# Designing a minibinder for small ribosomal subunit protein bS6

The target is small ribosomal subunit protein bS6 from Petrotogaceae: MGKRYYETMFVIRTDIPEEERNALAEKVRGWIEGQLEGEVEEFTRWGVRKLAYRTQKGKFTEGDYTYIIYKADPEKVNQLDDLFKVNQEIFRFQTIRREDLEKKVRKTQKESKIKVEEPETSEEI

The starting binder is: NEEFREFKEEAKREFEEGKISKKEFKKAVITFAFFGVYSEEELKELAEFESEIIGENYEEVLKMFEEFKSGNGGARAFMKYYEKVEQQ

Co-folded model of the target and the binder:
């Protein structure tokens, strides 16, 4: 199965120091490159923003936002969800498939035509 | 979906009681649309909710939410609209 383009946005608690948040964001990149065997194409630290919404169970008032654009096998992308779920410092995440980026690859290479029909689930932990 | 219902009740209450501003309400709704909504039906309900509470055009709100979930927009669309609200 050919690799597909994905985008993952995740949110880190701000009650840990900035250097630890930076290291955790790099650790997530490492999960994508390592465990998912993914190829990272963009890594963007959007930064600290006040949360515009509060869950009744989560009391976080701000979050440190990062998104990553990468290629990975659709069969491995769910492993990222498992990693997020066991990591309490990351309290929101969402993965979607970036079909626009796949159109560029389709025009220039004989990449697989297999498409993931649905985005990956996002959940609050 | 209980989280969806609870979000709407709390956001409406806080806005109507004056505890959050219109800006804060809009940021809360678009953030929930991005992270907390998983179905097309719920996305439409959330657009109706925002439209009814603060008087925005339903079709424009729904189009914005759909852009959050599309393969052409995603996080970049979310960040764009979030920043637009911040500048209001």
């Amino acid at each position: 199965m050919g690799k597909r383009y994905y985008e993952t946005m995740f949110v880190i608690r701000t009650d840990i120091p900035e250097e630890e948040r930076n290291a955790l964001a790099e650790k997530v990149r490492g999960w994508i490159e390592g465990q998912l065997e993914g190829e990272v194409e963009e890594f963007t630290r959007w930064g600290v923003r006040k949360l515009a919404y509060r869950t009744q169970k989560g009391k976080f008032t701000e979050g440190d936002y990062t998104y990553i654009i990468y290629k990975a096998d659709p069969e491995k992308v769910n492993q990222l969800d498992d990693l997020f779920k066991v990591n309490q410092e990351i309290f929101r995440f969402q993965t979607i498939r970036r079909e626009d980026l796949e159109k560029k690859v389709r025009k220039t290479q004989k990449e697989s035509k297999i498409k993931v029909e649905e985005p990956e689930t996002s959940e609050e932990i | 979906n209980e989280e969806f219902r609870e979000f709407k009740e709390e956001a409406k209450r806080e806005f109507e009681e004056g505890k959050i501003s219109k800006k804060e309400f809009k940021k809360a709704v678009i953030t929930f649309a991005f992270f907390g909504v998983y179905s097309e039906e719920e996305l439409k309900e959330l657009a109706e909710f925002e439209s009814e509470i603060i008087g925005e055009n339903y079709e424009e709100v729904l189009k914005m939410f759909e852009e959050f979930k599309s393969g052409n927009g995603g996080a970049r669309a979310f960040m764009k609209y979030y920043e637009k609200v911040e500048q209001q």

All structures and binding effects described here come from computational prediction, not from experiments.

## 1. M79L

Met79, in binder helix 5, rests against the target's Met9, Trp46 and Tyr67. Can leucine do the same job?

M79L is predicted to destabilize the complex, so the starting binder remains the reference, the design each mutant is built on and compared with. Leu79 reaches only Trp46, suggesting that its shape fits this hydrophobic patch poorly.

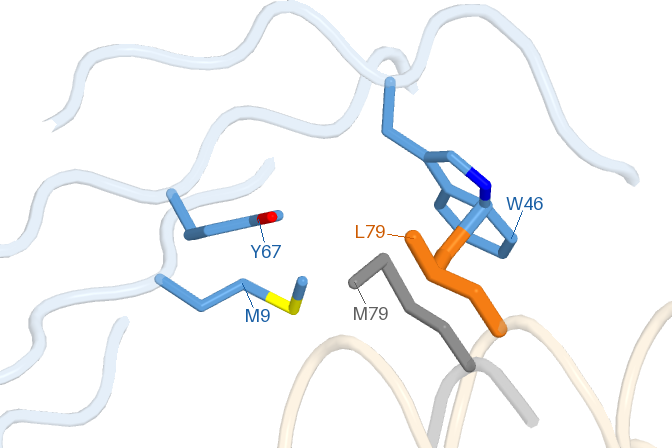
M79L is shown with the old side chain in gray, the new one in orange, and target Met9, Trp46 and Tyr67 in blue. Each close-up shows one of several predicted models, with close polar atoms joined by dashes; the text follows the consensus of the predictions, so the two can differ.

## 2. R76K

Binder Arg76, also in helix 5, forms a salt bridge with target Glu42 and a hydrogen bond with Tyr67. What happens with lysine?

Predicted stability is about the same, and the reference stays. Lys76 keeps the salt bridge and lies against Tyr67, so either positive side chain seems to serve.

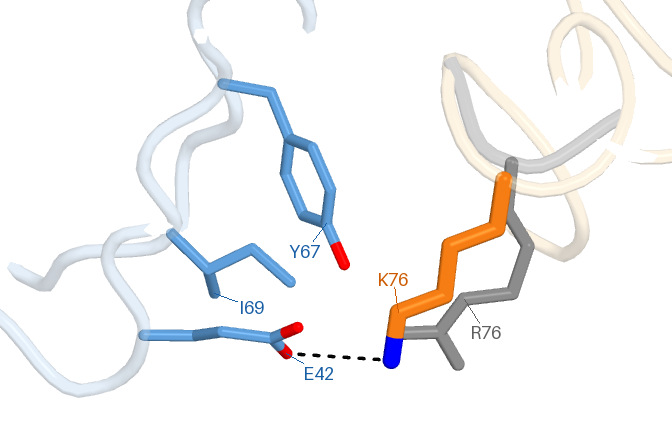
R76K is shown with target Glu42, Tyr67 and Ile69.

## 3. M79A

What if binder Met79, which covers target Met9, Trp46 and Tyr67, shrinks to alanine?

This mutant is less likely to bind, by the model, and is dropped. Like leucine, alanine touches only Trp46, probably leaving the patch underfilled.

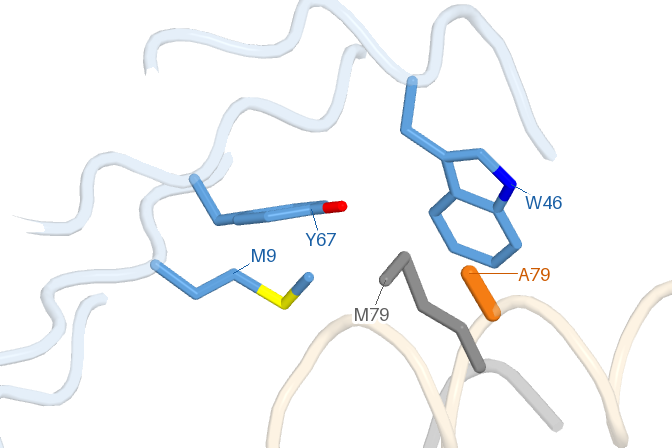
M79A appears beside target Met9, Trp46 and Tyr67.

## 4. E6N/G36D

In the binder, Glu6 of helix 1 has no lasting target contact, and Gly36 of helix 2 grazes target Arg92. What do asparagine and aspartate, respectively, bring?

The pair leaves predicted binding essentially unchanged and is not kept. Asp36 gains a salt bridge with Arg92, whose benefit may be offset by the cost of stripping water from the charges.

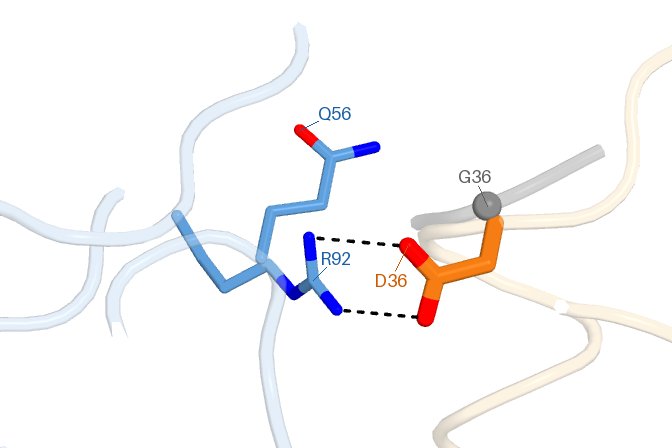
G36D is shown with target Gln56 and Arg92.

## 5. M79I/Y82F

Binder Met79 contacts target Met9, Trp46 and Tyr67. One helical turn away, Tyr82 lies against target Trp46 and Arg49 and hydrogen bonds to the Lys50 backbone. How do isoleucine at 79 and phenylalanine at 82 fare?

Together they are predicted to stabilize the complex, and this mutant becomes the reference. Ile79 keeps all of methionine's partners, while Phe82 keeps the packing without the hydrogen bond. Isoleucine may cover the patch with less flexibility to lose, and the tyrosine hydroxyl may be dispensable, but neither substitution can be credited alone.

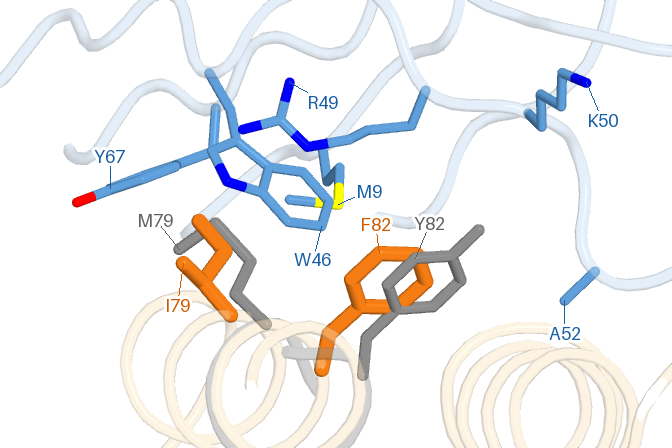
M79I/Y82F appears with target Met9, Trp46, Arg49, Lys50 and Tyr67.

## 6. T31K

Thr31, in binder helix 2, sits against target Tyr53. How does a long, positively charged lysine do here?

T31K is predicted to destabilize the complex severely and is discarded. Lys31 leaves Tyr53 to touch target Leu51 and hydrogen bond to the Lys50 backbone, while binder Phe35 loses contact with target Gln94. The added length and charge may be hard to accommodate here.

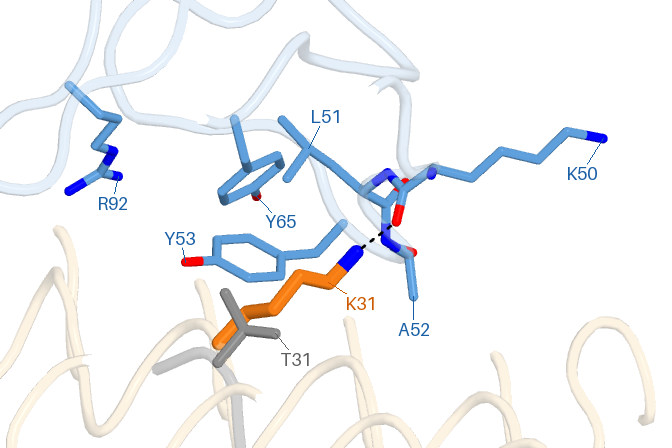
T31K is shown among target Lys50, Leu51, Tyr53 and Tyr65.

## 7. G73Y

Gly73, in a binder loop, only brushes target Arg98. Does a tyrosine ring make a difference?

The model finds binding about as likely as before, so glycine stays. Tyr73 also merely skims Arg98, and its bulk apparently finds nothing to settle against.

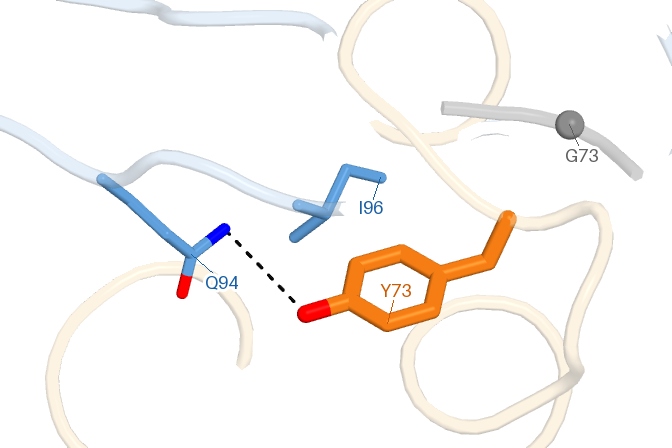
G73Y is shown with target Gln94 and Ile96.

## 8. E3N

Glu3, in binder helix 1, pairs with target Arg92 in the starting design but has no persistent partner in the reference. Does switching to neutral asparagine matter?

Predicted stability holds level, and the reference is unchanged. Asn3 finds no regular partner either, suggesting that this position contributes little.

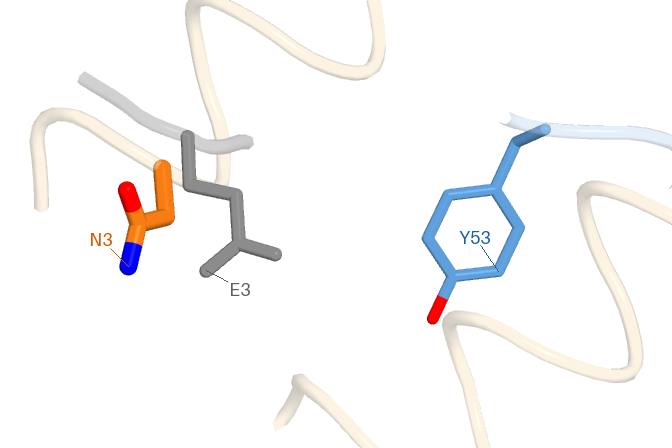
E3N appears with target Tyr53.

## 9. F34S

Binder Phe34, in helix 2, leans on target Met9 while its backbone hydrogen bonds to Gln94. What follows from a small, polar serine?

By the model, binding becomes less likely, and F34S is set aside. The backbone bond survives, and binder Gly36 adds another to Gln94, but position 34 no longer touches Met9. That hydrophobic contact appears to be worth more.

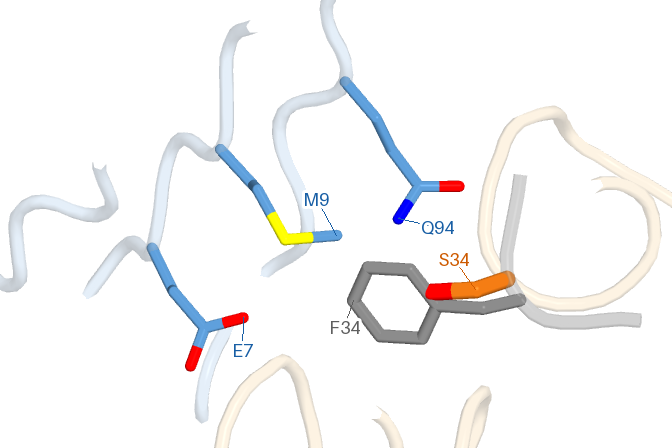
F34S is shown with target Glu7, Met9 and Gln94.

## 10. A75K/R76Y

In binder helix 5, Ala75 touches target Tyr67 and bonds through its backbone to Glu7, while Arg76 pairs with target Glu42. What if they become lysine and tyrosine?

The double substitution is predicted to destabilize the complex and is not adopted. Lys75 takes over the Glu42 salt bridge and meets target Ile69 but gives up alanine's contacts, and Tyr76 hardly reaches the target. Losing alanine's close fit may be the cause, though the two effects cannot be separated.

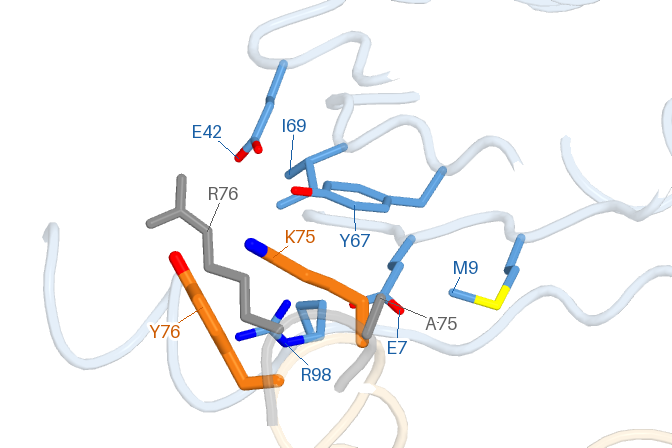
A75K/R76Y appears with target Glu7, Glu42, Tyr67 and Ile69.

## 11. F35Y

Phe35, in binder helix 2, nestles among target Met9, Tyr65, Arg92 and Gln94. What does adding a hydroxyl do?

The tyrosine mutant is less likely to bind, by the model, so phenylalanine remains. Tyr35 touches only target Val11 and Arg92, as though the hydroxyl pushes the ring out of its seat.

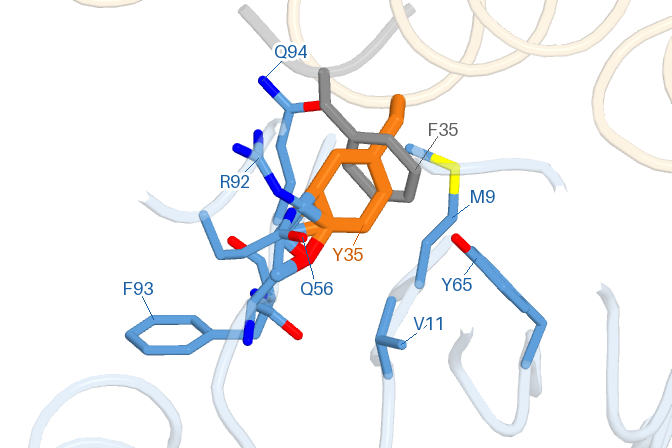
F35Y is shown among target Met9, Val11, Tyr65, Arg92 and Gln94.

## 12. I79P

Binder Ile79 spans target Met9, Trp46 and Tyr67. Can proline, also compact and nonpolar, replace it?

A large destabilization is predicted, and isoleucine stays. Pro79 retains Met9 and Trp46 but loses Tyr67. That seems too little to explain the drop, and proline, lacking a backbone amide hydrogen, probably also disrupts helix 5.

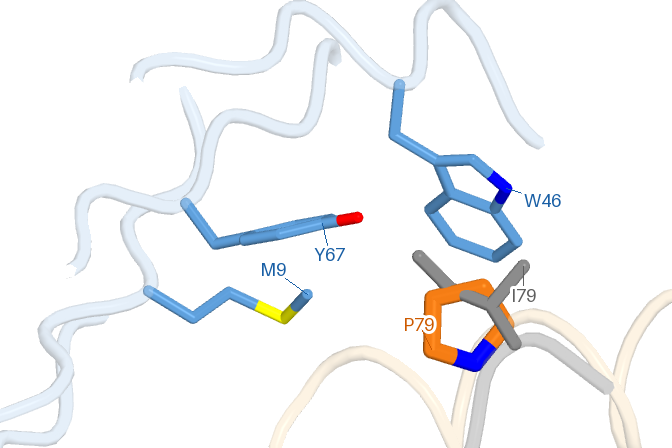
I79P appears beside target Met9, Trp46 and Tyr67.

## 13. F34M

Binder Phe34 offers its ring to target Met9 and a backbone hydrogen bond to Gln94. How does methionine compare?

F34M is predicted to stabilize the complex and joins the reference. Met34 gives up the backbone bond but fits against both Met9 and Gln94, and binder Ala75 regains contact with Met9. A flexible hydrophobic chain may follow this surface better than a rigid ring.

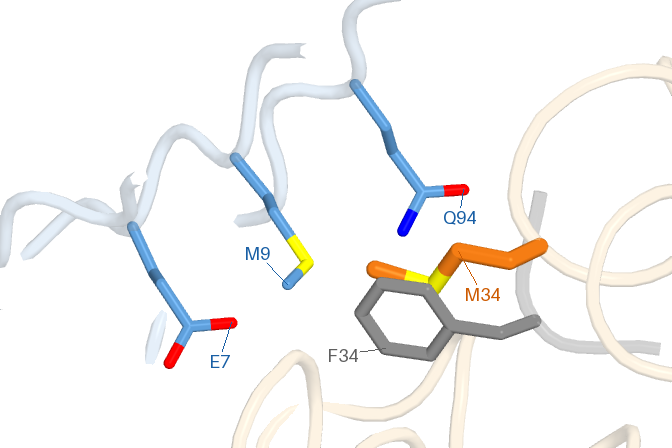
F34M is shown with target Glu7, Met9 and Gln94.

## 14. F78W

Phe78, in binder helix 5, presses on target Met9, Trp46 and Tyr65. What comes of the larger tryptophan?

The model rates this mutant less likely to bind, and it is left behind. Trp78 holds no consistent target contact, and binder Met34 and Lys69 lose their contacts with target Gln94. The bigger ring probably does not fit.

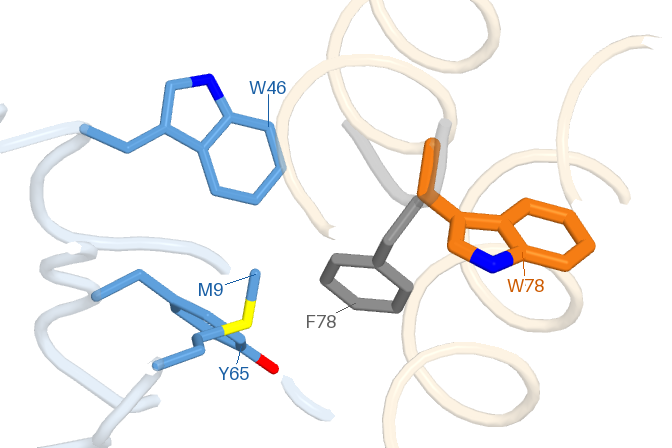
F78W appears with target Met9, Trp46 and Tyr65.

## 15. T31N

Binder Thr31 still lies against target Tyr53. What does asparagine do in its place?

Binding becomes more likely, by the model, making this mutant the reference. Asn31 trades the Tyr53 contact for a hydrogen bond to target Tyr65. A short, neutral amide seems to reach a polar partner without the burden of lysine's length and charge.

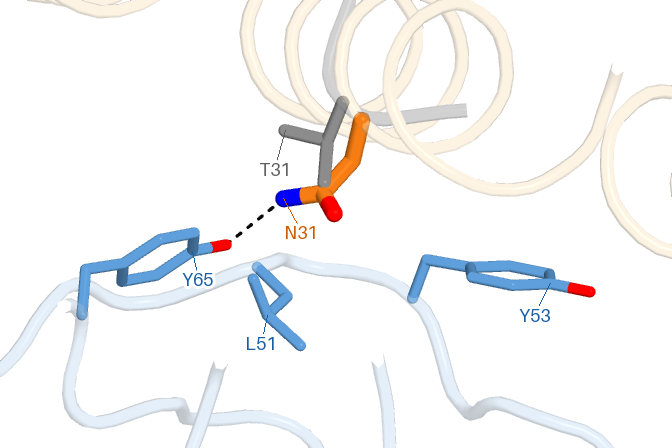
T31N is shown with target Leu51, Tyr53 and Tyr65.

## 16. E24D/R76K

Binder Glu24, in helix 2, touches target Ala52, and binder Arg76 pairs with target Glu42. Do aspartate and lysine, which preserve the charges, shift the balance?

The complex is predicted to be about equally stable, so neither is carried forward. Both contacts persist, Lys76 adds target Tyr67, and binder Gly71 and Asn72 engage target Asp100. The extra contacts bring no evident benefit.

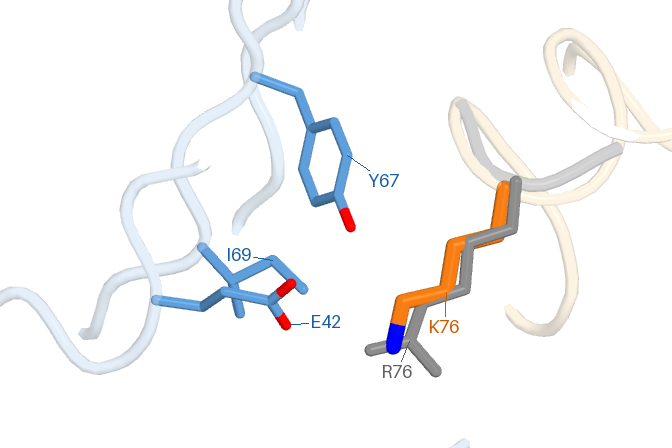
R76K appears with target Glu42, Tyr67 and Ile69.

## 17. M34Y

Binder Met34 lies across target Met9 and Gln94. How does tyrosine fare there?

M34Y is predicted to destabilize the complex, so methionine is retained. Tyr34 keeps both partners and adds a backbone hydrogen bond to Gln94, so its own contacts do not explain the result. Despite gains around target Ala52 and Tyr53, binder Phe68 loses its bond to Gln94 and binder Ala75 leaves Met9, hinting that the ring displaces its neighbors.

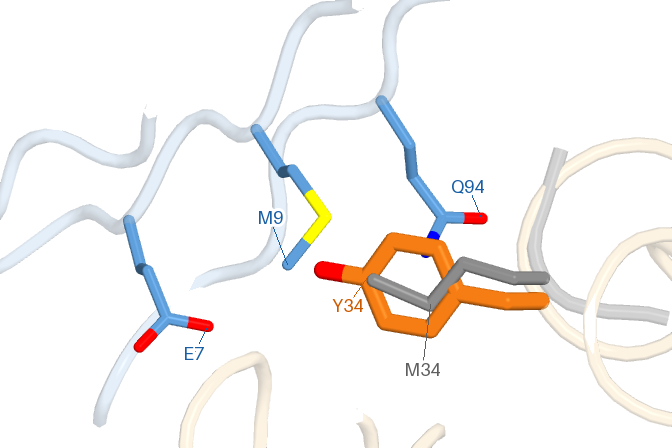
M34Y is shown with target Glu7, Met9 and Gln94.

## What this target wants from a binder

The best design carries T31N/F34M/M79I/Y82F. By the model, it is far more likely to bind than the starting binder, and its interface is confidently predicted.

Its sequence is: NEEFREFKEEAKREFEEGKISKKEFKKAVINFAMFGVYSEEELKELAEFESEIIGENYEEVLKMFEEFKSGNGGARAFIKYFEKVEQQ

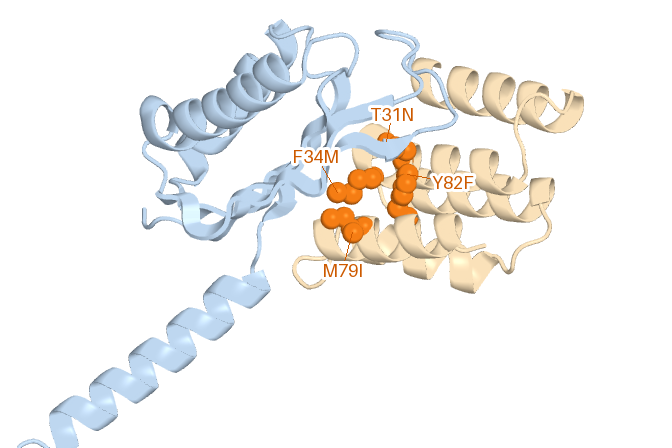
The final complex shows the target in pale blue and the binder in pale orange, with side chains that differ from the start as orange spheres.

The predictions favor closely fitted hydrophobic side chains on binder helices 2 and 5, covering the target's strands around Met9, Trp46, Tyr65, Tyr67 and Gln94. In the binder, that means flexible methionine at 34, phenylalanine at 35 and 78, and isoleucine at 79 together with phenylalanine at 82. Around this core, they favor a neutral asparagine at 31 to bond with target Tyr65, and a small Ala75 beside arginine or lysine at 76, facing target Glu42.

The predictions weigh most heavily against lysine at binder position 31 and proline at 79. They also disfavor larger rings at 35 and 78, serine or tyrosine at 34, and leucine or alanine at 79. The substitutions tried at 3, 6, 24, 36 and 73 make little predicted difference, suggesting that fit in the core matters more than added contacts at the edges.